Q: How can an antibody grip a surface that mixes charged side chains, exposed backbone and a greasy patch? That is the problem at this site on the methylated-DNA--protein-cysteine methyltransferase of an Ignavibacteria bacterium.

The target: MIVNSLTHFVRTIHTPIGVLRIACTEQHIVSLDWNVVSPDEGASHHPLLLQAEHQLLEYIDGTRWAFDLPLEPKGTEFQKKVWTELVNIPAGETRTYTDIAVKVGGREKTRAVGTAIGQNPILIFIPCHRVIGRDGKLTGYAGGLHHKRWLLQHEDPMFH

The starting antibody Fv: VH: QVQLVQSGAEVKKPGASVKVSCKASGYTITRQFIHWVRQAPGQRLEWMGDINLNSGYIGYNQKFKGRVTITRDTSASTAYMELSSLRSEDTAVYYCARWTNLKSISWGQGTLVTVSS VL: DIVMTQSPLSLPVTPGEPASISCRSRQSINPEDYYFPGAWYLQKPGQSPQLLIYKTSERASGVPDRFSGSGSGTDFTLKISRVEAEDVGVYYCFQILGNIRTFGGGTKLEIK

In silico complex, binder last:
């Protein structure tokens, strides 16, 4: 969504999977998404954005499968608890929404977990795409289902 | 190039269990998933499950859940597949396999398990 | 359980002629709800399977360009533009549908 540009550094990244917008504070990545309104809207050379861009491109190329970046997503305490669990899912693995719910407070929180997952502000680096339905359905993705499919195919251990 | 070496052929009676090993040797710097696939005589290939050697995460084919146990020994770079309550239809060649960084799949040599009374 | 159907089951081909093998799900599946990377394997007599195509259309290392893959959703196709004697064997499709991984029943390619 809209990032407060008065306190953030913003960069547009051109990749084989589309144009992404990334933002950071002085010390932490705070957003990554495909919500680019204008391709010219971010050209910061802040070292953290350049580091994140480099790691993202290595991941897309298949030479990196884990990120080493400081992340600080903004959200409620419950959202942050959910997103912390997502960061622990390695590339090539998936979880169900119920799997996450059990870890953050119980099976009855599955619907609330799904909502929190959909509100992830740092796509890819917080790997919400690795959560799928019990029946294998993708259900949703803040970056669009075609991007979720690409990411899952890219990470699948039968192909990488 | 990674090589996968499996344990030798086994003959088992119905009701027994079998444990097949798969040792990965050679280089690997990325993901270390080992897949288990079987093939009964004259039949199609059948994916049984996989394991991430680094994390221990396991995916099972639902058909085998409750009878198959996949484990690992990280220090030996070895995955194991144990199939319990064996039946004659479990007679098959059991393969382990893994993706290589050269856009290909490396297969073990296969382990024939024969279940007969 | 997802059942993948290959067609044809047996494929006799004159050397130099094209061949086509299809793979599709028996179950009605909404392709917009699922992740569907497909693959093709060749198993020659007495050998382990070898990967030909992954991610529906990507050739594996060392696979000649006479092999191509295409598809959409759970329906995908392997084509061989000019069959050679070394291409004989059983071809298996492989479908991923979420956490389900399923091989097709096989297509035996033979030289006429």
């Amino acid at each position: 969504m809209i990032v407060n540009s008065l306190t953030h550094f913003v960069r547009t990244i051109h990749t084989p999977i589309g144009v992404l917008r990334i933002a950071c504070t002085e010390q932490h990545i705070v957003s990554l998404d495909w919500n680019v309104v204008s391709p010219d809207e971010g050209a910061s050379h802040h070292p953290l954005l350049l580091q994140a861009e480099h790691q993202l491109l290595e991941y897309i190329d298949g030479t990196r499968w884990a990120f080493d970046l400081p992340l600080e997503p903004k959200g409620t305490e419950f959202q942050k608890k959910v997103w912390t669990e997502l960061v622990n899912i390695p590339a090539g693995e998936t979880r169900t929404y119920t799997d996450i719910a059990v870890k953050v407070g119980g099976r009855e929180k599955t619907r609330a977990v799904g909502t929190a997952i959909g509100q992830n502000p740092i796509l890819i680096f917080i790997p919400c795409h690795r959560v799928i339905g019990r029946d294998g359905k993708l259900t949703g993705y803040a970056g669009g289902l075609h991007h979720k499919r690409w990411l899952l195919q890219h990470e699948d251990p039968m192909f990488h | 190039q990674v090589q996968l070496v499996q344990s030798g052929a086994e003959v088992k009676k119905p009701g027994a269990s079998v444990k097949v090993s798969c040792k990965a040797s050679g280089y690997t710097i990325t993901r270390q998933f080992i897949h288990w696939v079987r093939q009964a005589p004259g039949q199609r290939l059948e994916w049984m499950g996989d394991i991430n050697l680094n994390s221990g995460y396991i995916g099972y084919n639902q058909k085998f859940k409750g009878r198959v146990t996949i484990t690992r020994d990280t220090s030996a770079s070895t995955a194991y597949m144990e199939l319990s309550s064996l039946r004659s239809e479990d007679t098959a060649v059991y393969y382990c396999a893994r993706w290589t960084n050269l856009k290909s799949i490396s297969w073990g040599q296969g382990t024939l398990v024969t279940v007969s009374s | 359980d997802i059942v993948m159907t290959q067609s044809p089951l047996s494929l006799p081909v004159t050397p130099g002629e094209p061949a086509s093998i299809s793979c599709r799900s028996r179950q009605s599946i909404n392709p917009e709800d699922y992740y569907f990377p497909g693959a093709w394997y060749l198993q020659k007599p007495g050998q382990s399977p070898q990967l030909l195509i992954y991610k529906t259309s990507e050739r594996a290392s060392g696979v000649p360009d006479r092999f191509s893959g295409s598809g959409s959703g759970t329906d995908f196709t392997l084509k061989i533009s000019r069959v050679e004697a070394e291409d004989v064997g059983v071809y298996y499709c492989f479908q991923i549908l979420g956490n389900i991984r399923t091989f097709g029943g096989g297509t035996k390619l033979e030289i006429k």

A: Every structure and binding effect here is computed, not measured. Numbering runs sequentially along each chain.

Q: Give me a call on light-chain Glu32→Thr/Tyr35→Asn/Arg101→Ser: keep, cut, or indifferent? Glu32 hydrogen-bonds to target Arg149, Tyr35 contacts target Leu138, Leu152, Gln153 and Asp156, and Arg101 salt-bridges that aspartate.

A: Cut; predicted binding worsens greatly, and no reliable pose emerges. Losing both aromatic packing and a charge pair may be responsible.

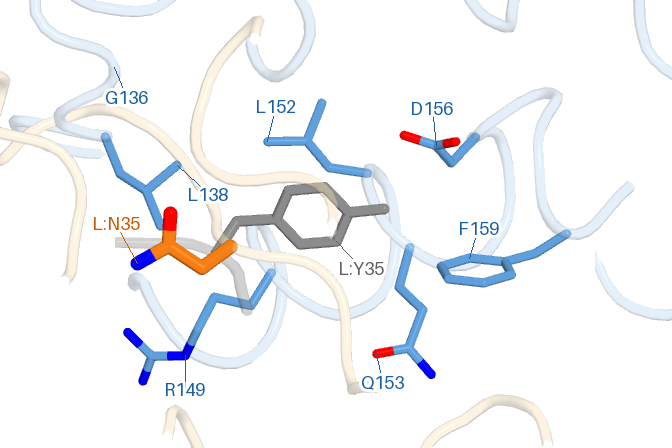
Light-chain Tyr35→Asn on the earlier pose, old side chain gray and new orange, with target residues including Leu152 and Asp156 blue. In every panel, a dashed line is a polar contact in that particular model; the description keeps to bonds found in a majority of the models.

Q: Weaker or stronger with heavy-chain Phe33→Asp and light-chain Tyr35→Ala/Phe94→Ile? Besides Tyr35's contacts, this involves Phe33's with target Gly92, Glu93 and Pro157, and Phe94's with target Met158.

A: Much weaker, as modelled, with an uncertain pose. Three rings disappear, and the new aspartate might repel target Glu93.

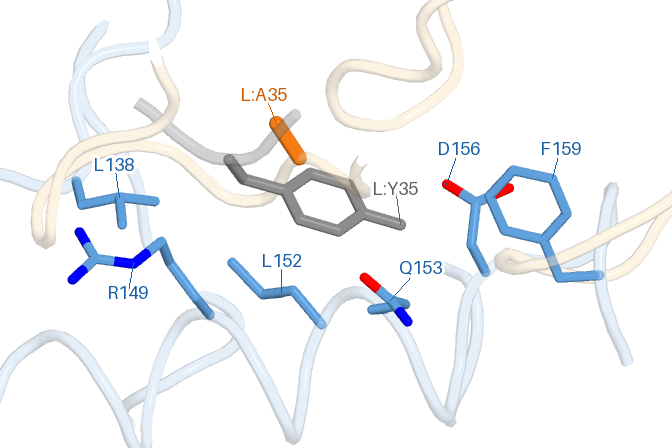
Light-chain Tyr35→Ala on the earlier pose, with target Leu152, Gln153 and Asp156.

Q: Would heavy-chain Ser55→Ile and light-chain Tyr34→Val/Lys55→His hurt? Ser55 hydrogen-bonds to target Glu93, Tyr34 rests against target Gly136 and Lys137, and Lys55 meets target Gln153 and His160.

A: Yes, they are predicted to hurt badly. The candidate cannot be placed confidently, perhaps because polar contacts are disrupted on both chains.

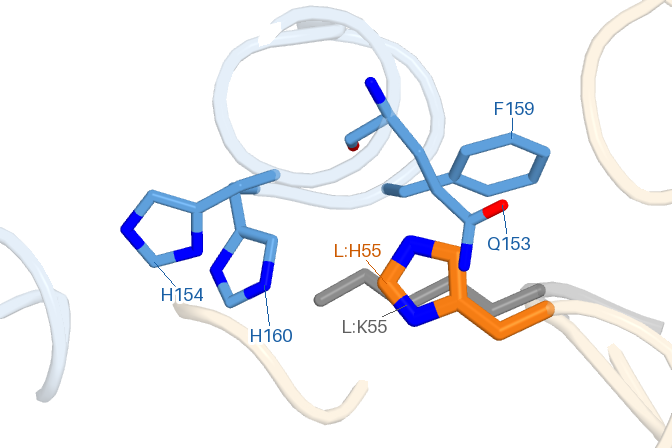
Light-chain Lys55→His on the earlier pose, with target Gln153 and His160.

Q: Do heavy-chain Ile105→Val and light-chain Gly38→Val sacrifice predicted strength? The originals only graze target Met158 and Phe159, respectively.

A: No, predicted strength is roughly preserved, and the start remains the incumbent. Neither valine holds a lasting contact, so these positions seem peripheral here.

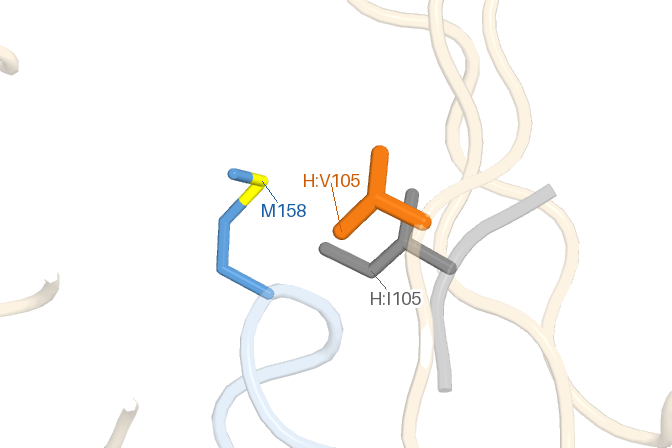
Heavy-chain Ile105→Val beside target Met158.

Q: What is the net effect of light-chain Ile29→Leu/Phe36→Tyr? Neither original consistently touches the target.

A: A net gain in predicted binding, making this the incumbent. Neither replacement makes steady contact, but light-chain Tyr34 gains a backbone hydrogen bond to target Arg149. The swaps may act through loop shape.

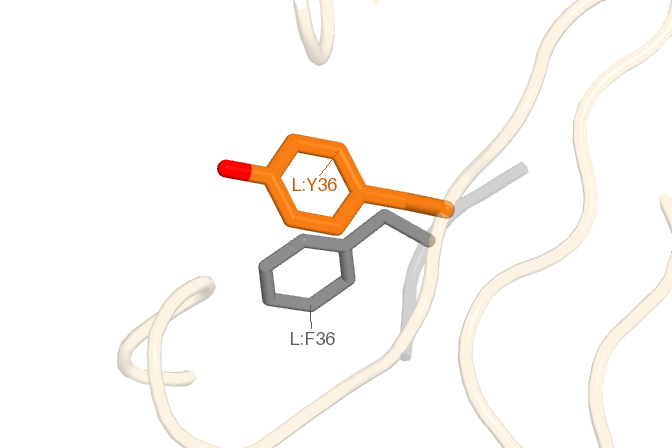
Light-chain Phe36→Tyr, with no target residue close enough to draw.

Q: Keep or cut heavy-chain Thr100→Val with light-chain Tyr35→Leu/Gly38→Tyr? Thr100 has no steady partner, Tyr35 lies against target Arg149, Leu152, Gln153 and Asp156, and Gly38 brushes target Phe159.

A: Cut; computed binding worsens. Leu35 retains only target Leu152 and Gln153, while the other replacements add no contact. Reduced packing might contribute, but no swap is isolated.

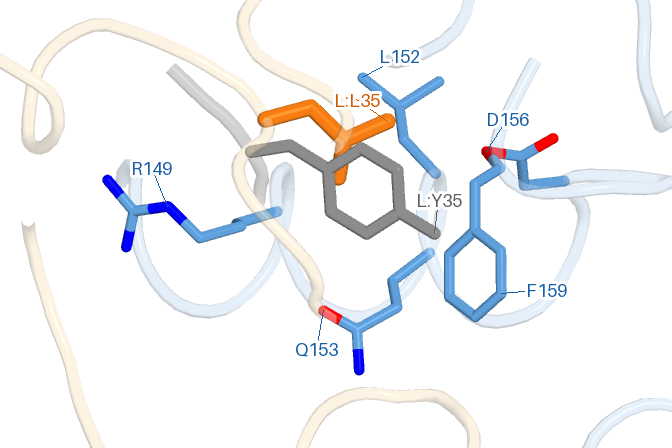
Light-chain Tyr35→Leu with target Arg149, Leu152, Gln153 and Asp156.

Q: Weaker or stronger with heavy-chain Trp99→Gln and light-chain Asn30→Asp/Pro37→Leu? Trp99 covers target Met158, Phe159 and His160, Asn30 lacks steady contact, and Pro37 touches target Gln153 and Phe159.

A: Stronger, by prediction, so all three carry forward. Gln99 keeps only target His160, Asp30 stays unengaged, and Leu37 adds target Asp156. Heavy-chain Ile105 now settles against target Met158, suggesting that repacking compensates for the missing ring.

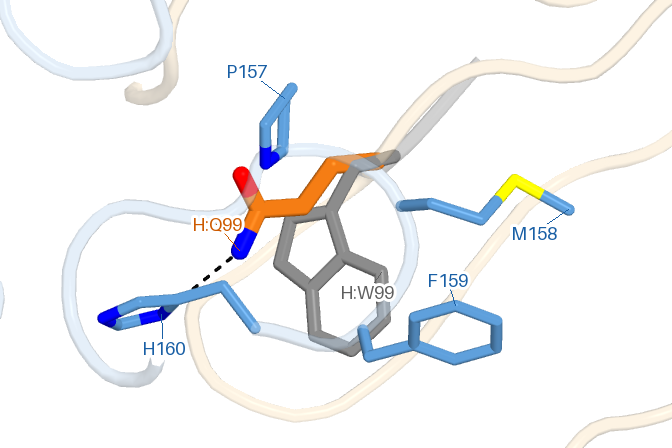
Heavy-chain Trp99→Gln with target Met158, Phe159 and His160.

Q: Would heavy-chain Phe33→Met/Leu102→Ile and light-chain Tyr35→Arg hurt? Phe33 covers target Gly92, Glu93 and Pro157, Leu102 touches target Gly62, and Tyr35 engages target Gly136, Leu152, Gln153 and Asp156.

A: Yes, severe harm is predicted, with no dependable pose. Methionine lacks a flat ring, and arginine's charge may sit poorly beside target Leu152.

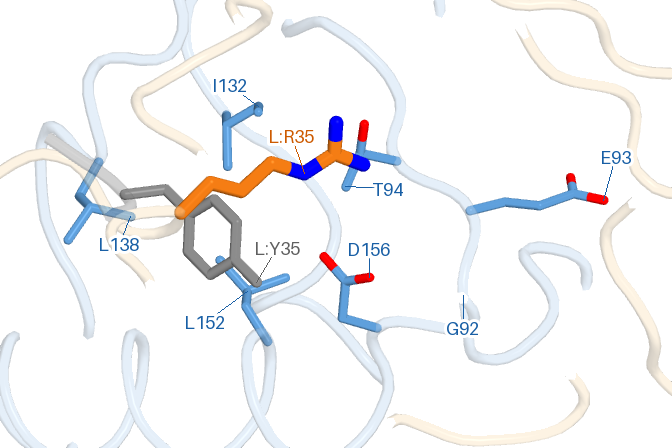
Light-chain Tyr35→Arg on the earlier pose, with target Leu138, Leu152 and Asp156.

Q: Does light-chain Pro31→Asp/Ile96→Val sacrifice predicted strength? Pro31's backbone hydrogen-bonds to target Arg149, and Ile96 leans on target Phe159.

A: No, modelled strength is about the same, and the incumbent stays. Asp31 only skims target Arg149 and Val96 loses steady contact, so the old interactions appear dispensable.

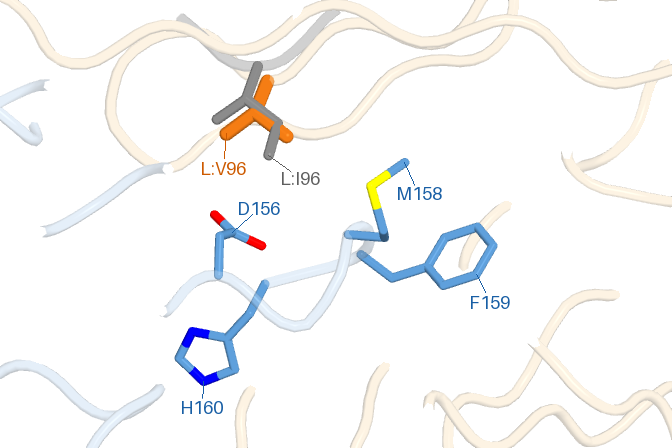
Light-chain Ile96→Val with target Asp156, Met158 and Phe159.

Q: What is the net effect of light-chain Asp33→Glu/Ile96→Val/Leu97→Tyr? Asp33 touches target Lys137 and pairs backbones with target Leu138, Ile96 meets target Phe159, and Leu97 has no regular partner.

A: A net gain in computed binding, giving a new incumbent. Glu33 keeps both contacts and adds a salt bridge to target Lys137, plausibly through its longer reach. Val96 grazes target Asp156 and Tyr97 holds no contact, though either could help indirectly.

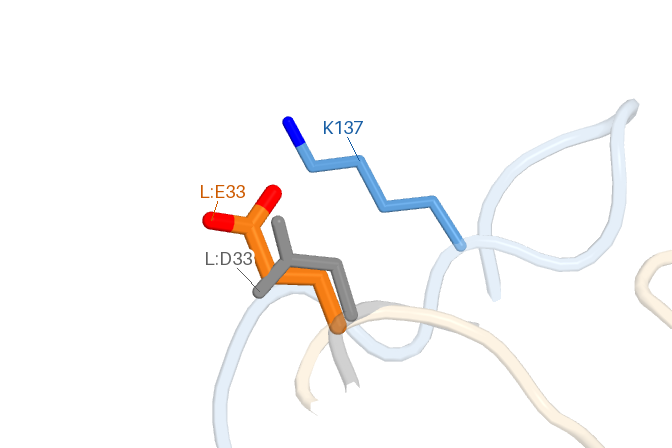
Light-chain Asp33→Glu beside target Lys137.

Q: Your call on light-chain Leu37→Met/Phe94→Met? Leu37 presses against target Gln153 and Asp156, and Phe94 against target Met158 and Phe159.

A: Cut; predicted binding worsens. Met37 picks up target Phe159 while Met94 loses it, and light-chain Asn99 loses hydrogen bonds to target Arg134 and Asp135. Flexible methionines may support this arrangement less well.

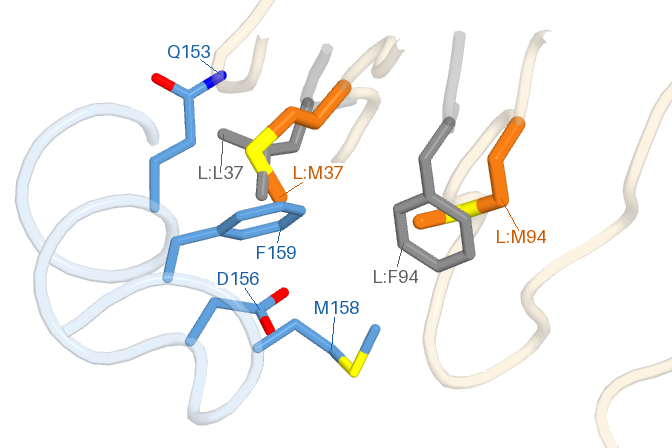
Light-chain Leu37→Met/Phe94→Met with target Gln153, Asp156, Met158 and Phe159.

Q: Weaker or stronger with heavy-chain Gln99→Leu/Asn101→Ile and light-chain Lys55→Gly? Gln99 touches target His160, Asn101 lacks steady contact, and Lys55 meets target Gln153 and hydrogen-bonds to target His154.

A: Far weaker, as predicted. Leu99 adds target Phe159, but neither Ile101 nor Gly55 engages the target. The extra packing probably cannot offset losing lysine's contacts and hydrogen bonds to target Arg134 and Asp135 elsewhere.

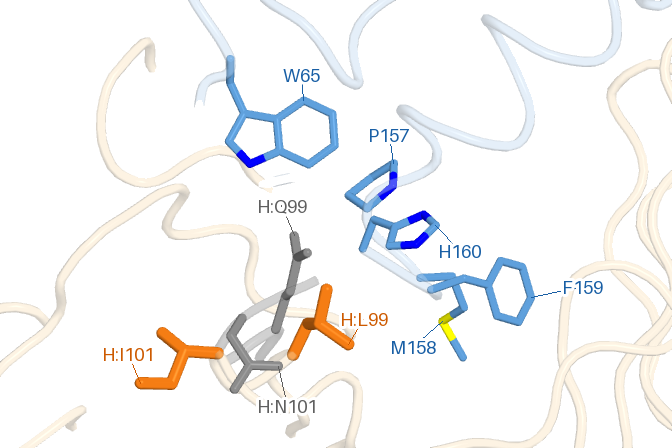
Heavy-chain Gln99→Leu/Asn101→Ile with target Trp65, Phe159 and His160.

Q: Would light-chain Phe94→His/Arg101→Gln hurt? Phe94 covers target Met158 and Phe159, and Arg101 pairs with target Asp156.

A: Yes, it is predicted to hurt greatly. His94 keeps only target Phe159, and Gln101 trades the salt bridge for packing and a hydrogen bond with that same residue. These probably substitute poorly for the charge pair and greasy contact.

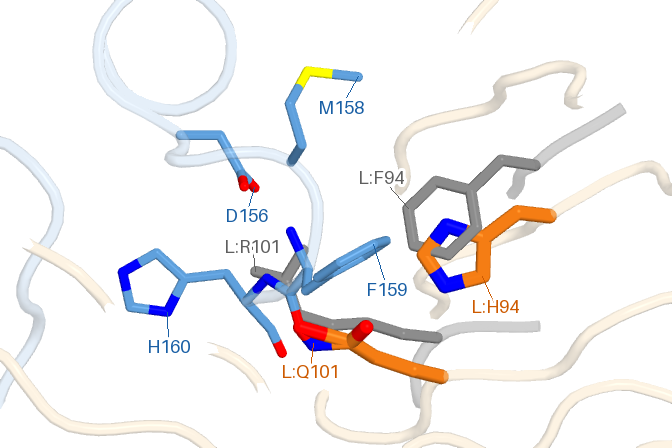
Light-chain Phe94→His/Arg101→Gln with target Asp156, Met158 and Phe159.

Q: Do heavy-chain Leu102→Asn and light-chain Tyr35→Ile sacrifice predicted strength? Leu102 now lacks steady contact, while Tyr35 hydrogen-bonds to target Gly136 and Asp156 and lies against target Leu152 and Gln153.

A: No, expected strength is roughly preserved, and the incumbent stands. Asn102 stays unengaged, and Ile35 touches target Arg149, Leu152 and Gln153. A new salt bridge between light-chain Glu32 and target Arg149 may offset the lost hydrogen bonds.

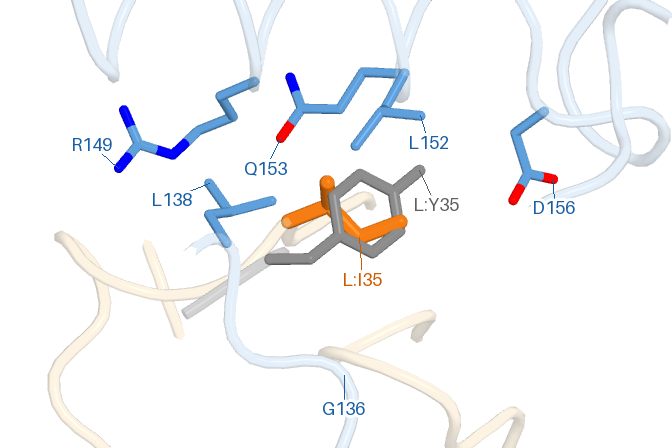
Light-chain Tyr35→Ile with target Arg149, Leu152, Gln153 and Asp156.

Q: Which candidate is best overall?

A: The one carrying heavy-chain Trp99→Gln and light-chain Ile29→Leu/Asn30→Asp/Asp33→Glu/Phe36→Tyr/Pro37→Leu/Ile96→Val/Leu97→Tyr. It has a confident pose and is predicted to bind far better than the start.

Its sequence: VH: QVQLVQSGAEVKKPGASVKVSCKASGYTITRQFIHWVRQAPGQRLEWMGDINLNSGYIGYNQKFKGRVTITRDTSASTAYMELSSLRSEDTAVYYCARQTNLKSISWGQGTLVTVSS VL: DIVMTQSPLSLPVTPGEPASISCRSRQSLDPEEYYYLGAWYLQKPGQSPQLLIYKTSERASGVPDRFSGSGSGTDFTLKISRVEAEDVGVYYCFQVYGNIRTFGGGTKLEIK

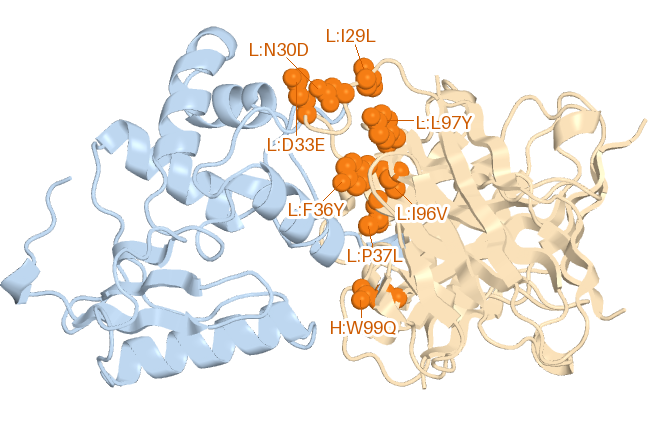
The final complex, target pale blue and binder pale orange, with side chains that differ from the start as orange spheres.

Q: What does this target want from a binder?

A: The predictions favor complementary charges and hydrogen bonds around hydrophobic packing. On the light chain, that means acidic Glu33 for target Lys137, basic Arg101 for target Asp156, and Lys55 bonding to target His154. Aromatic Phe94 covers target Met158 and Phe159, with aliphatic Leu37 against target Gln153. Light-chain position 35 seems to need hydrophobic bulk, though isoleucine's candidate holds level while leucine's slips.

On the heavy chain, they favor aromatic Phe33 against target Pro157, and polar Asn52 and Ser55 at target Glu93. Position 99 needs no tryptophan.

Because the swaps come in groups, individual credit remains an inference. Still, the predictions argue against replacing either phenylalanine, removing the charge of light-chain Lys55 or Arg101, or making light-chain position 35 small or strongly polar.